Engineer: A histidine sits at the end of a helix in this site, offering a ring that can both pack and hydrogen-bond. The target is a serine/threonine protein kinase from an unclassified Microcystis, possibly just one domain, and the design is an 88-residue minibinder.

Target: MLDQMMRMLEGQQIGPYRLNKFLGAGGFGGVFHASEMVRNTSVQEVAIKVIPESSDDKLIELKNARKLEHSNLIKAYSVGEFTFFNTEMLYLVMELAQGSLENHIAKGGLSADEIKNITAQVAQGLNYLHGQNKVHRDLKPGNILKVNQQYKLADFGLIRTLNNKSHTQTVHNSGTIIYMPPEAFRGDISS

Starting binder: EDDEESEEERRRREYRIADVVYDARQMLDIMMTLVQHRRGKDDEESPEELAKEMFEAFLENRDLFEEFFDEKPEEFLEEFEEEEEEEQ

Computed backbone of the complex, before any changes:
Amino acid sequence: MLDQMMRMLEGQQIGPYRLNKFLGAGGFGGVFHASEMVRNTSVQEVAIKVIPESSDDKLIELKNARKLEHSNLIKAYSVGEFTFFNTEMLYLVMELAQGSLENHIAKGGLSADEIKNITAQVAQGLNYLHGQNKVHRDLKPGNILKVNQQYKLADFGLIRTLNNKSHTQTVHNSGTIIYMPPEAFRGDISS
Amino acid sequence: EDDEESEEERRRREYRIADVVYDARQMLDIMMTLVQHRRGKDDEESPEELAKEMFEAFLENRDLFEEFFDEKPEEFLEEFEEEEEEEQ
């Protein structure tokens, strides 16, 4: 059901972005390869996470993701909203990655030198988040993405807010997981 | 001046510590997975030597984890070896 709705978004224009290909479902939404369009010209390729809800809590989560900036975190560029079949949706525009650590594990892994380098880079990303009083809560191979020669953390928008007790308890207890399957980064969607 | 934490401030600090430890533990699980599925051969480094080097690299890049994460390389390696025995 959600996957079918997300696939129906392929080819849609939302704001200045054309959603080209559904890359995979994760959590409460889906991730797309997209192009920023000026008239009929693509001026940038991005990833867009579409979230089929528009609650204030989710918007705050997305705003927090935009404020974080580190070489080992996936860059979030902007947040927007749109309506599709009477459902209000949010979207987060992010830098596009070439693959995930989960992909490399599935394809036979990485060299020892690469593994040591990845460990250092992930540690630096986590150190930054923790220094910002933020936590990831869902760190896994699918959330460690490769962008050029760097490894970056993704899906860190579930930052706990201590001022919202019910929200904080729900996030702590639920262990909400935002996950992008490996085939999404190859541009292949398995049904 | 009052140096004592309020109960709410202490609770918030304890939650942050727990979340930081949780993130670090997830990374350790990832490192163990990478060692078990590394590409190449085992003729250069043993899995235990690689795991030790990865744990040291992790510690070298975590100045904020030091006070919240006491695990040492030898303790990590012992857990690694115990998991291998249980899998047999």

Analyst: The structures are computed, and each change in binding reflects how a predictive model rates the interface, with nothing measured. That histidine is target H130. Binder helix 1 runs past it toward a hydrophobic patch, while helix 2 lies along the target helix carrying K116.

Engineer: Starting from that parent sequence, what does R12K + E45A + M54F do? Binder R12 grazes target L162, E45 grazes A112 and K116, and M54 rests on I115.

Analyst: Predicted binding is about the same. K12 and A45 make no lasting contact, while F54 reaches target A112, I115 and K116 in a shifted pose. Gains and losses may cancel. Only favored variants are carried forward, so the parent sequence stays.

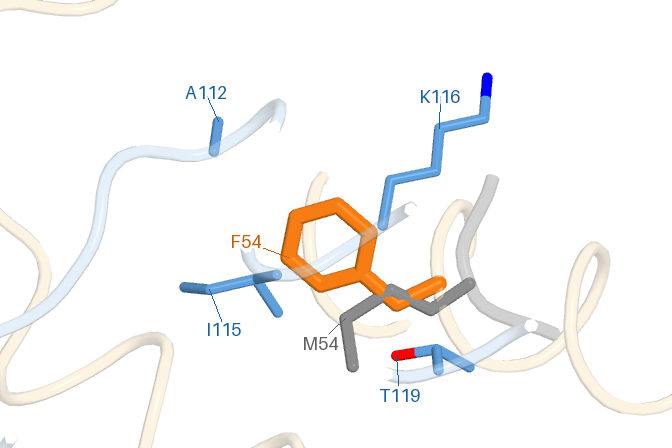
M54F beside target A112, I115 and K116, with the old binder overlaid on the new pose, the old side chain gray, the new one orange and target residues blue. The close-ups each come from a single predicted structure, whose polar contacts are dashed; the description keeps to bonds found in a majority of the models.

Engineer: What about L34M? The leucine sits against target L101, I105 and I115.

Analyst: The calculation has no real preference. The pose shifts, and methionine trades I105 for target L110 and I118. This greasy patch seems to accept either side chain.

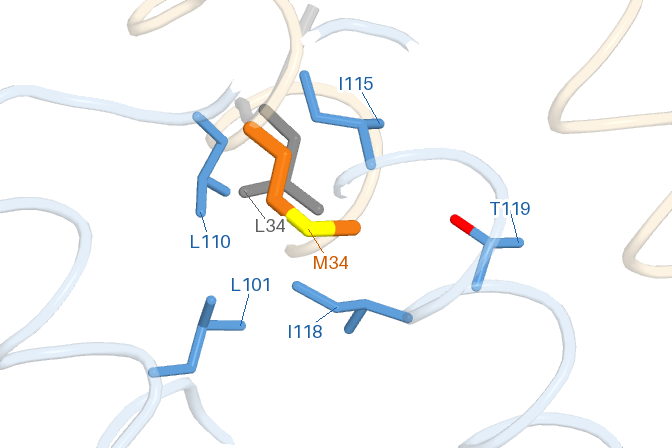
L34M among target L101, L110, I115 and I118, with the old binder overlaid.

Engineer: And E45L, where the loop glutamate brushes target A112 and K116?

Analyst: Binding is predicted to hold steady. The binder shifts, but leucine only skims K116, probably burying too little surface to matter.

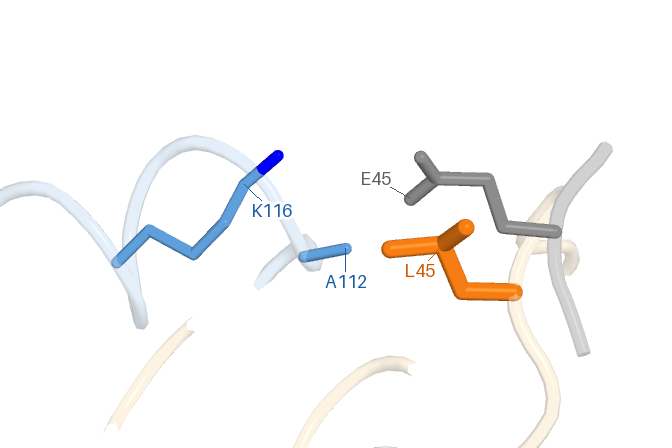
E45L near target A112 and K116.

Engineer: Binder L64 leans on target H130, and its backbone hydrogen-bonds to N127. How does L64N fare?

Analyst: It is predicted to boost binding and joins the parent sequence. The asparagine itself makes no lasting contact, but binder R62 now meets target N127 and H130 and hydrogen-bonds to the L126 backbone. Asparagine suits turns, so it may let the loop settle differently.

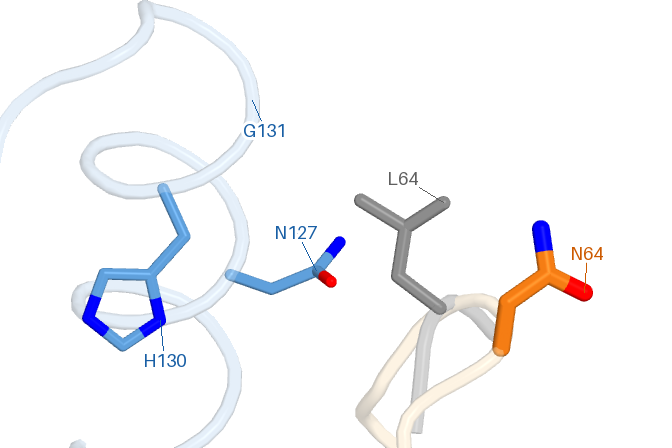
L64N near target N127, H130 and G131.

Engineer: What happens with R11A? That helix 1 arginine has no regular target partner.

Analyst: Little changes in the prediction. Alanine has none either, suggesting the position contributes little to the interface.

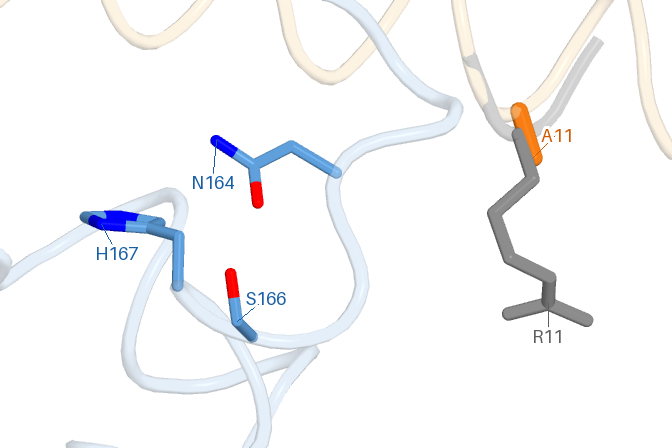
R11A near target N164, S166 and H167.

Engineer: Consider D19M + D23V + L34M. Binder D19 touches target V135 and L162, and L34 occupies its hydrophobic patch. D23 contacts target L126, H130, V135 and H136, hydrogen-bonding to H130 and the backbones of H136 and R137.

Analyst: This variant is strongly disfavored by the calculation. M19 keeps its neighbors and M34 repeats its earlier contacts, but V23 retains only L126 and H130, without the hydrogen bonds. The pose shifts, and binder V20 and R62 leave H130. Valine's lack of a polar group is a plausible cause, though this variant cannot separate the substitutions.

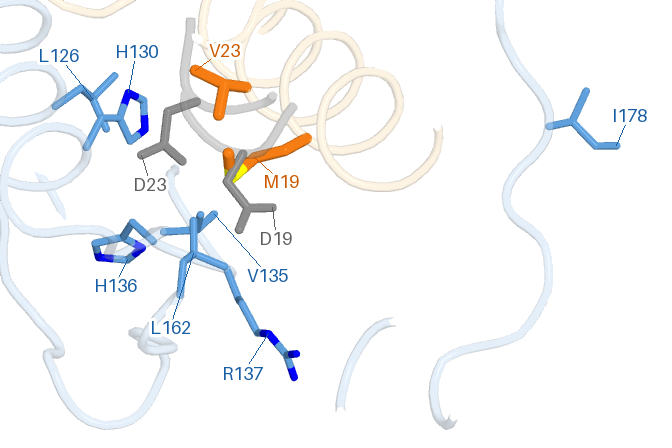
D23V and D19M beside target L126, H130, V135, H136, R137 and L162.

Engineer: On helix 2, A57 only just reaches target K116 and T119. What does A57I do?

Analyst: The calculation favors it, and it enters the parent sequence. Isoleucine nestles against target K116, T119 and A120, probably filling space that alanine leaves open. Binder R39 also gains a hydrogen bond to the backbone of target G109.

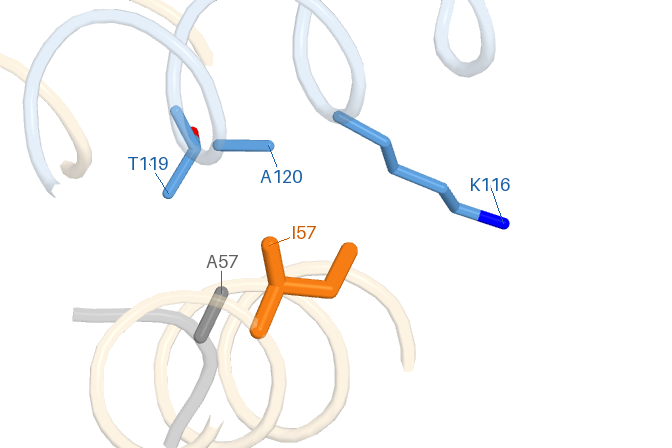
A57I beside target K116, T119 and A120.

Engineer: And M54A, shortening the side chain that rests on target I115?

Analyst: Computed binding hardly moves. Alanine gives up I115 and just brushes target T119. With phenylalanine also tolerated in combination, size here appears unimportant.

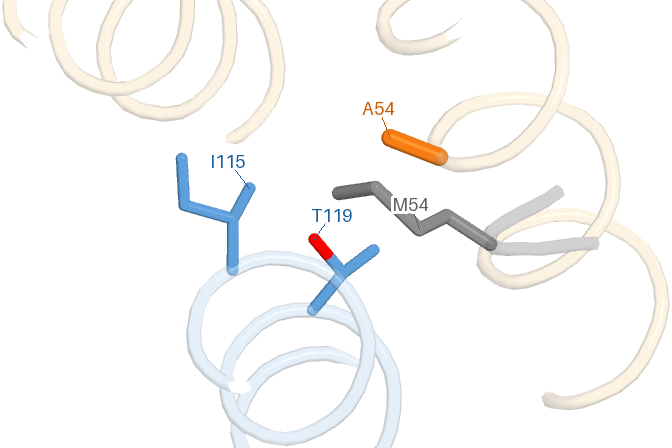
M54A near target I115 and T119.

Engineer: How about D19L, where the aspartate touches target V135 and L162?

Analyst: It is neither favored nor disfavored. Leucine keeps both contacts, and binder Y15 gains a hydrogen bond to target R160. The negative charge seems dispensable here.

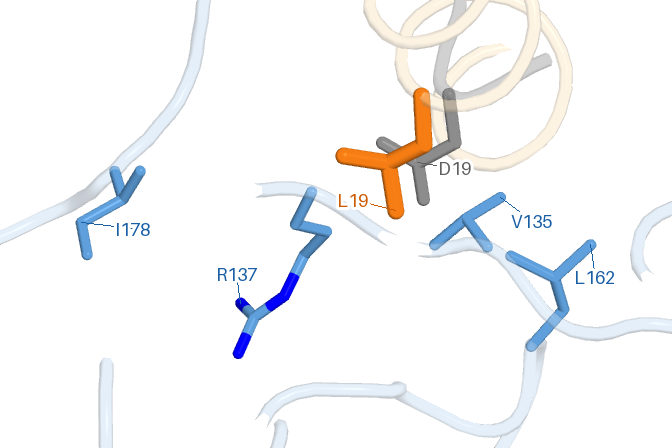
D19L beside target V135, R137 and L162.

Engineer: Its neighbor A18 makes no consistent target contact. Does A18S matter?

Analyst: Not appreciably, by the calculation. Serine also stays unengaged, so its hydroxyl presumably finds no target partner.

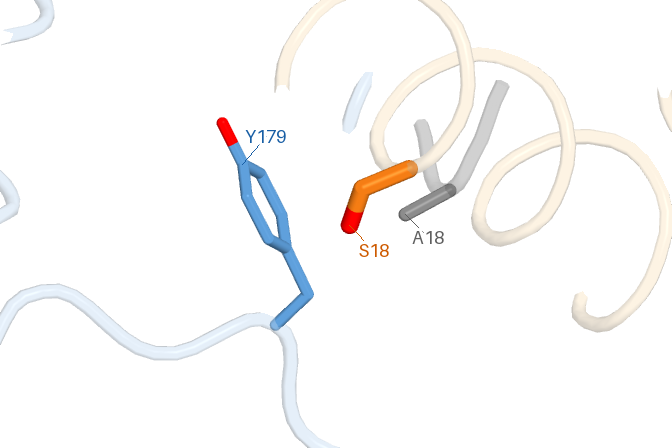
A18S near target Y179.

Engineer: What about D23Y? The aspartate lies among target L126, H130, V135 and H136, with its hydrogen bonds to H130 and the H136 and R137 backbones.

Analyst: It is predicted to diminish binding sharply. Tyrosine keeps only L126, and the pose shifts. Binder D19 leaves target V135, V20 leaves H130, and Q26 swaps its hydrogen bond from the L139 backbone to that of H136. Together with the valine variant, this suggests the site needs a compact carboxylate that can accept several hydrogen bonds.

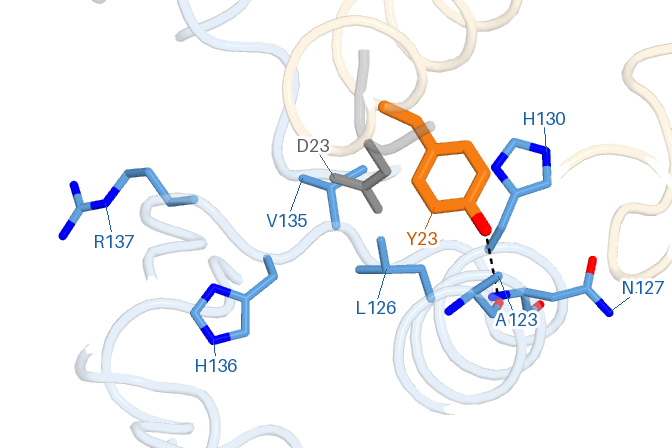
D23Y among target L126, H130, V135, H136 and R137.

Engineer: E82, on helix 3, has no stable contact with the target. What does E82K do?

Analyst: The charge reversal leaves predicted binding much as it is. Lysine makes no lasting contact either, probably because it lies outside the interface.

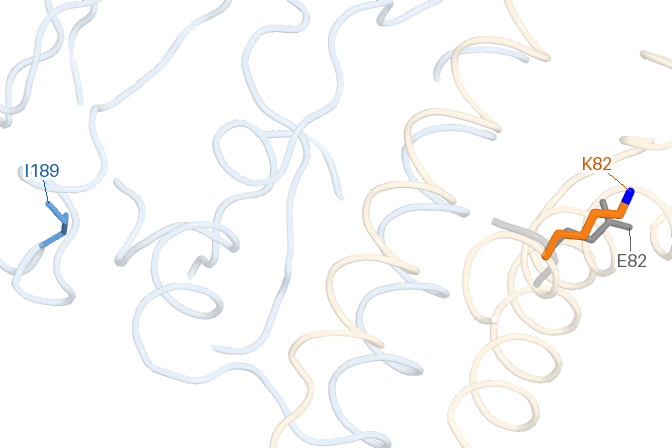
E82K near target I189.

Engineer: Binder R39 hydrogen-bonds to the backbone of target G109, lies against L110 and pairs backbones with it. And R39N?

Analyst: The calculation rates them alike. Despite a shift in pose, asparagine touches G109 and preserves the backbone pairing with L110. That bond needs no particular side chain, which may explain the tolerance.

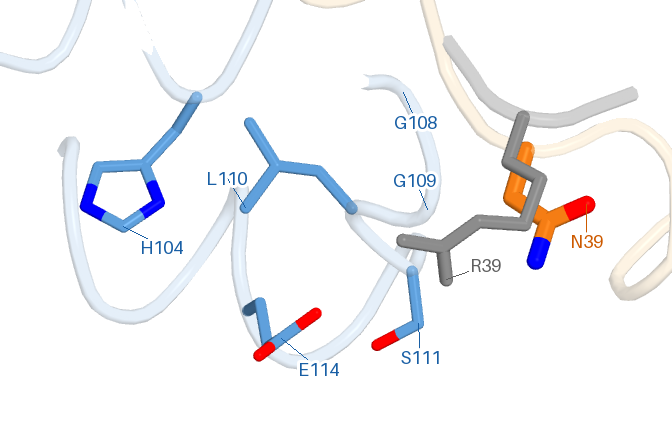
R39N beside target G108, G109, L110 and S111.

Engineer: On helix 2, L50 sits against target A112 and K116. How does L50I compare?

Analyst: Expected binding is similar. Isoleucine keeps only A112, and binder M54 loses target I115. A differently branched hydrophobic residue apparently suffices.

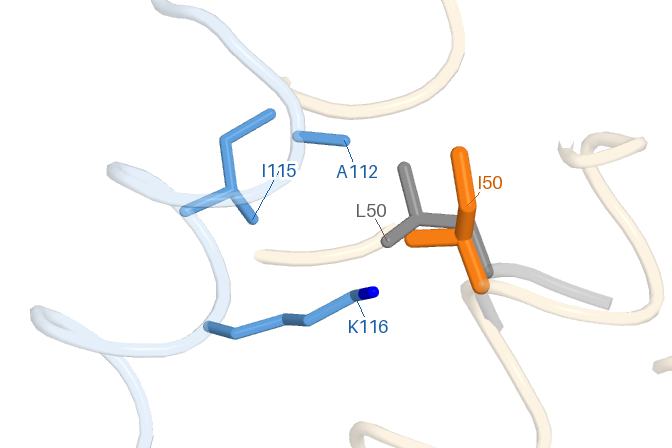
L50I beside target A112, I115 and K116.

Engineer: What of E82F, replacing that unengaged helix 3 glutamate with a ring?

Analyst: It is essentially neutral in the prediction. Phenylalanine finds no target partner. Binder R62 loses its contact with target N127, for no reason the contacts reveal.

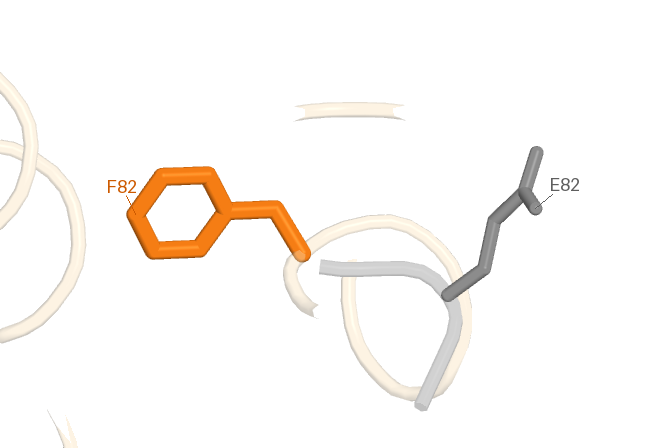
E82F with the old binder overlaid and no target residue close enough to draw.

Engineer: How about R16F + L34M + M54A? Binder R16 touches target L162, L34 meets L101, I105 and I115, and M54 also meets I115.

Analyst: The combination is predicted to boost binding, and all three enter the parent sequence. F16 lies across target N133, K134 and V135, M34 contacts L101, L110, I115 and I118, and A54 skims T119. Binder H37 also pairs backbones with target L110. Since L34M and M54A each change little alone, the ring covering that loop is a tempting explanation. But R16F never appears alone, and the substitutions may cooperate.

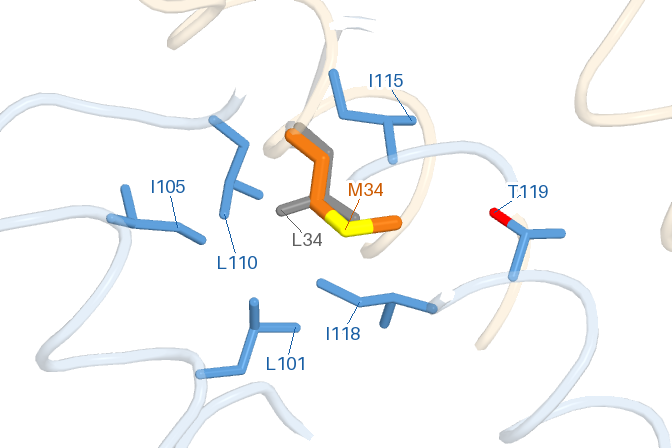
L34M among target L101, I105, L110, I115 and I118.

Engineer: Binder V20 rests against target H130. What does V20M give?

Analyst: About the same modelled binding. Methionine still touches H130, so its extra length seems to add little. Elsewhere, binder R39 stops packing against target G109.

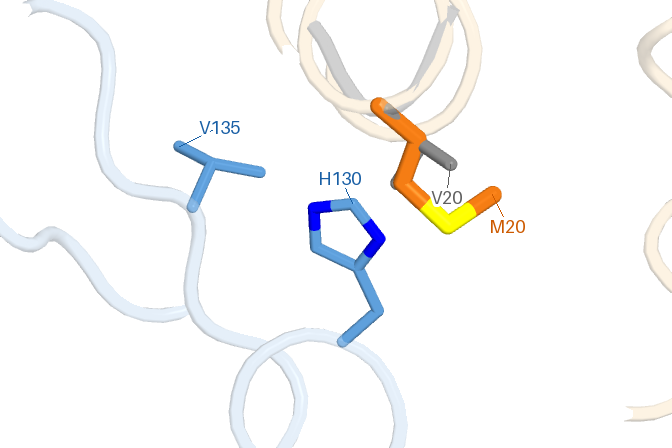
V20M beside target H130 and V135.

Engineer: And L50K, at the leucine contacting target A112 and K116?

Analyst: That substitution is disfavored by the calculation. Lysine holds no lasting contact, and the pose shifts. Binder M27 trades target T119 and L139 for A123, and H37 loses its backbone bond to L110, although T33 and M34 pick up target I105. Since isoleucine is tolerated, the likely trouble is replacing a hydrophobic contact with a positive charge beside target K116.

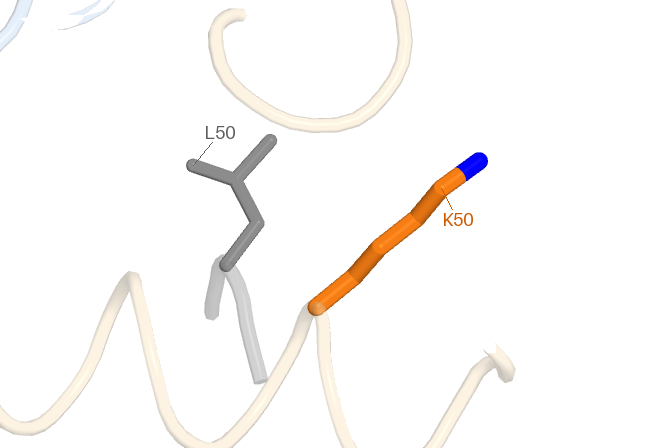
L50K with the old binder overlaid and no target residue close enough to draw.

Engineer: Which design comes out best overall?

Analyst: The one carrying R16F + L34M + M54A + A57I + L64N. It is predicted to bind far better than the start, with a confidently modelled interface.

Final binder: EDDEESEEERRRREYFIADVVYDARQMLDIMMTMVQHRRGKDDEESPEELAKEAFEIFLENRDNFEEFFDEKPEEFLEEFEEEEEEEQ

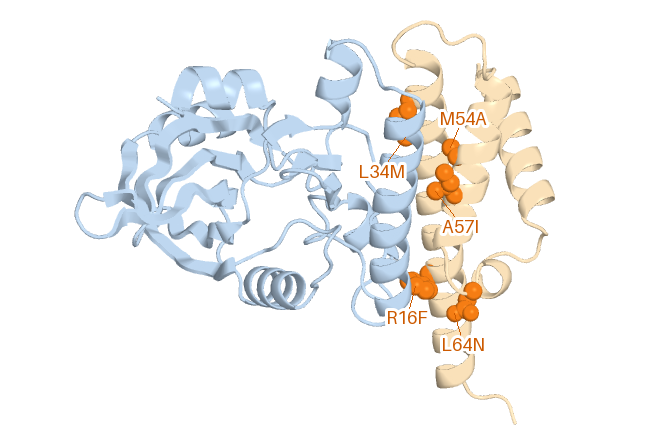
The whole final complex, with the target pale blue, the binder pale orange and side chains that differ from the start as orange spheres.

Engineer: So what does this target want from a binder?

Analyst: The predictions favor aspartate at binder position 23, hydrogen-bonded to target H130 and the H136 and R137 backbones. Further along helix 1, Q26 bonds to the target L139 backbone and M27, I30 and M31 form a hydrophobic face, though none of these four is varied. Position 34 extends that face with leucine or methionine. Phenylalanine at 16 is favored in the company of M34 and A54.

On helix 2, the calculation prefers isoleucine over alanine at 57 and accepts leucine or isoleucine at 50. In the following loop it favors asparagine at 64, apparently by helping binder R62 reach target H130. Binder positions 11, 18, 19, 20, 39, 45, 54 and 82 tolerate the substitutions tried. The predictions argue against hydrophobic or bulky replacements for D23, and against a positive charge at 50.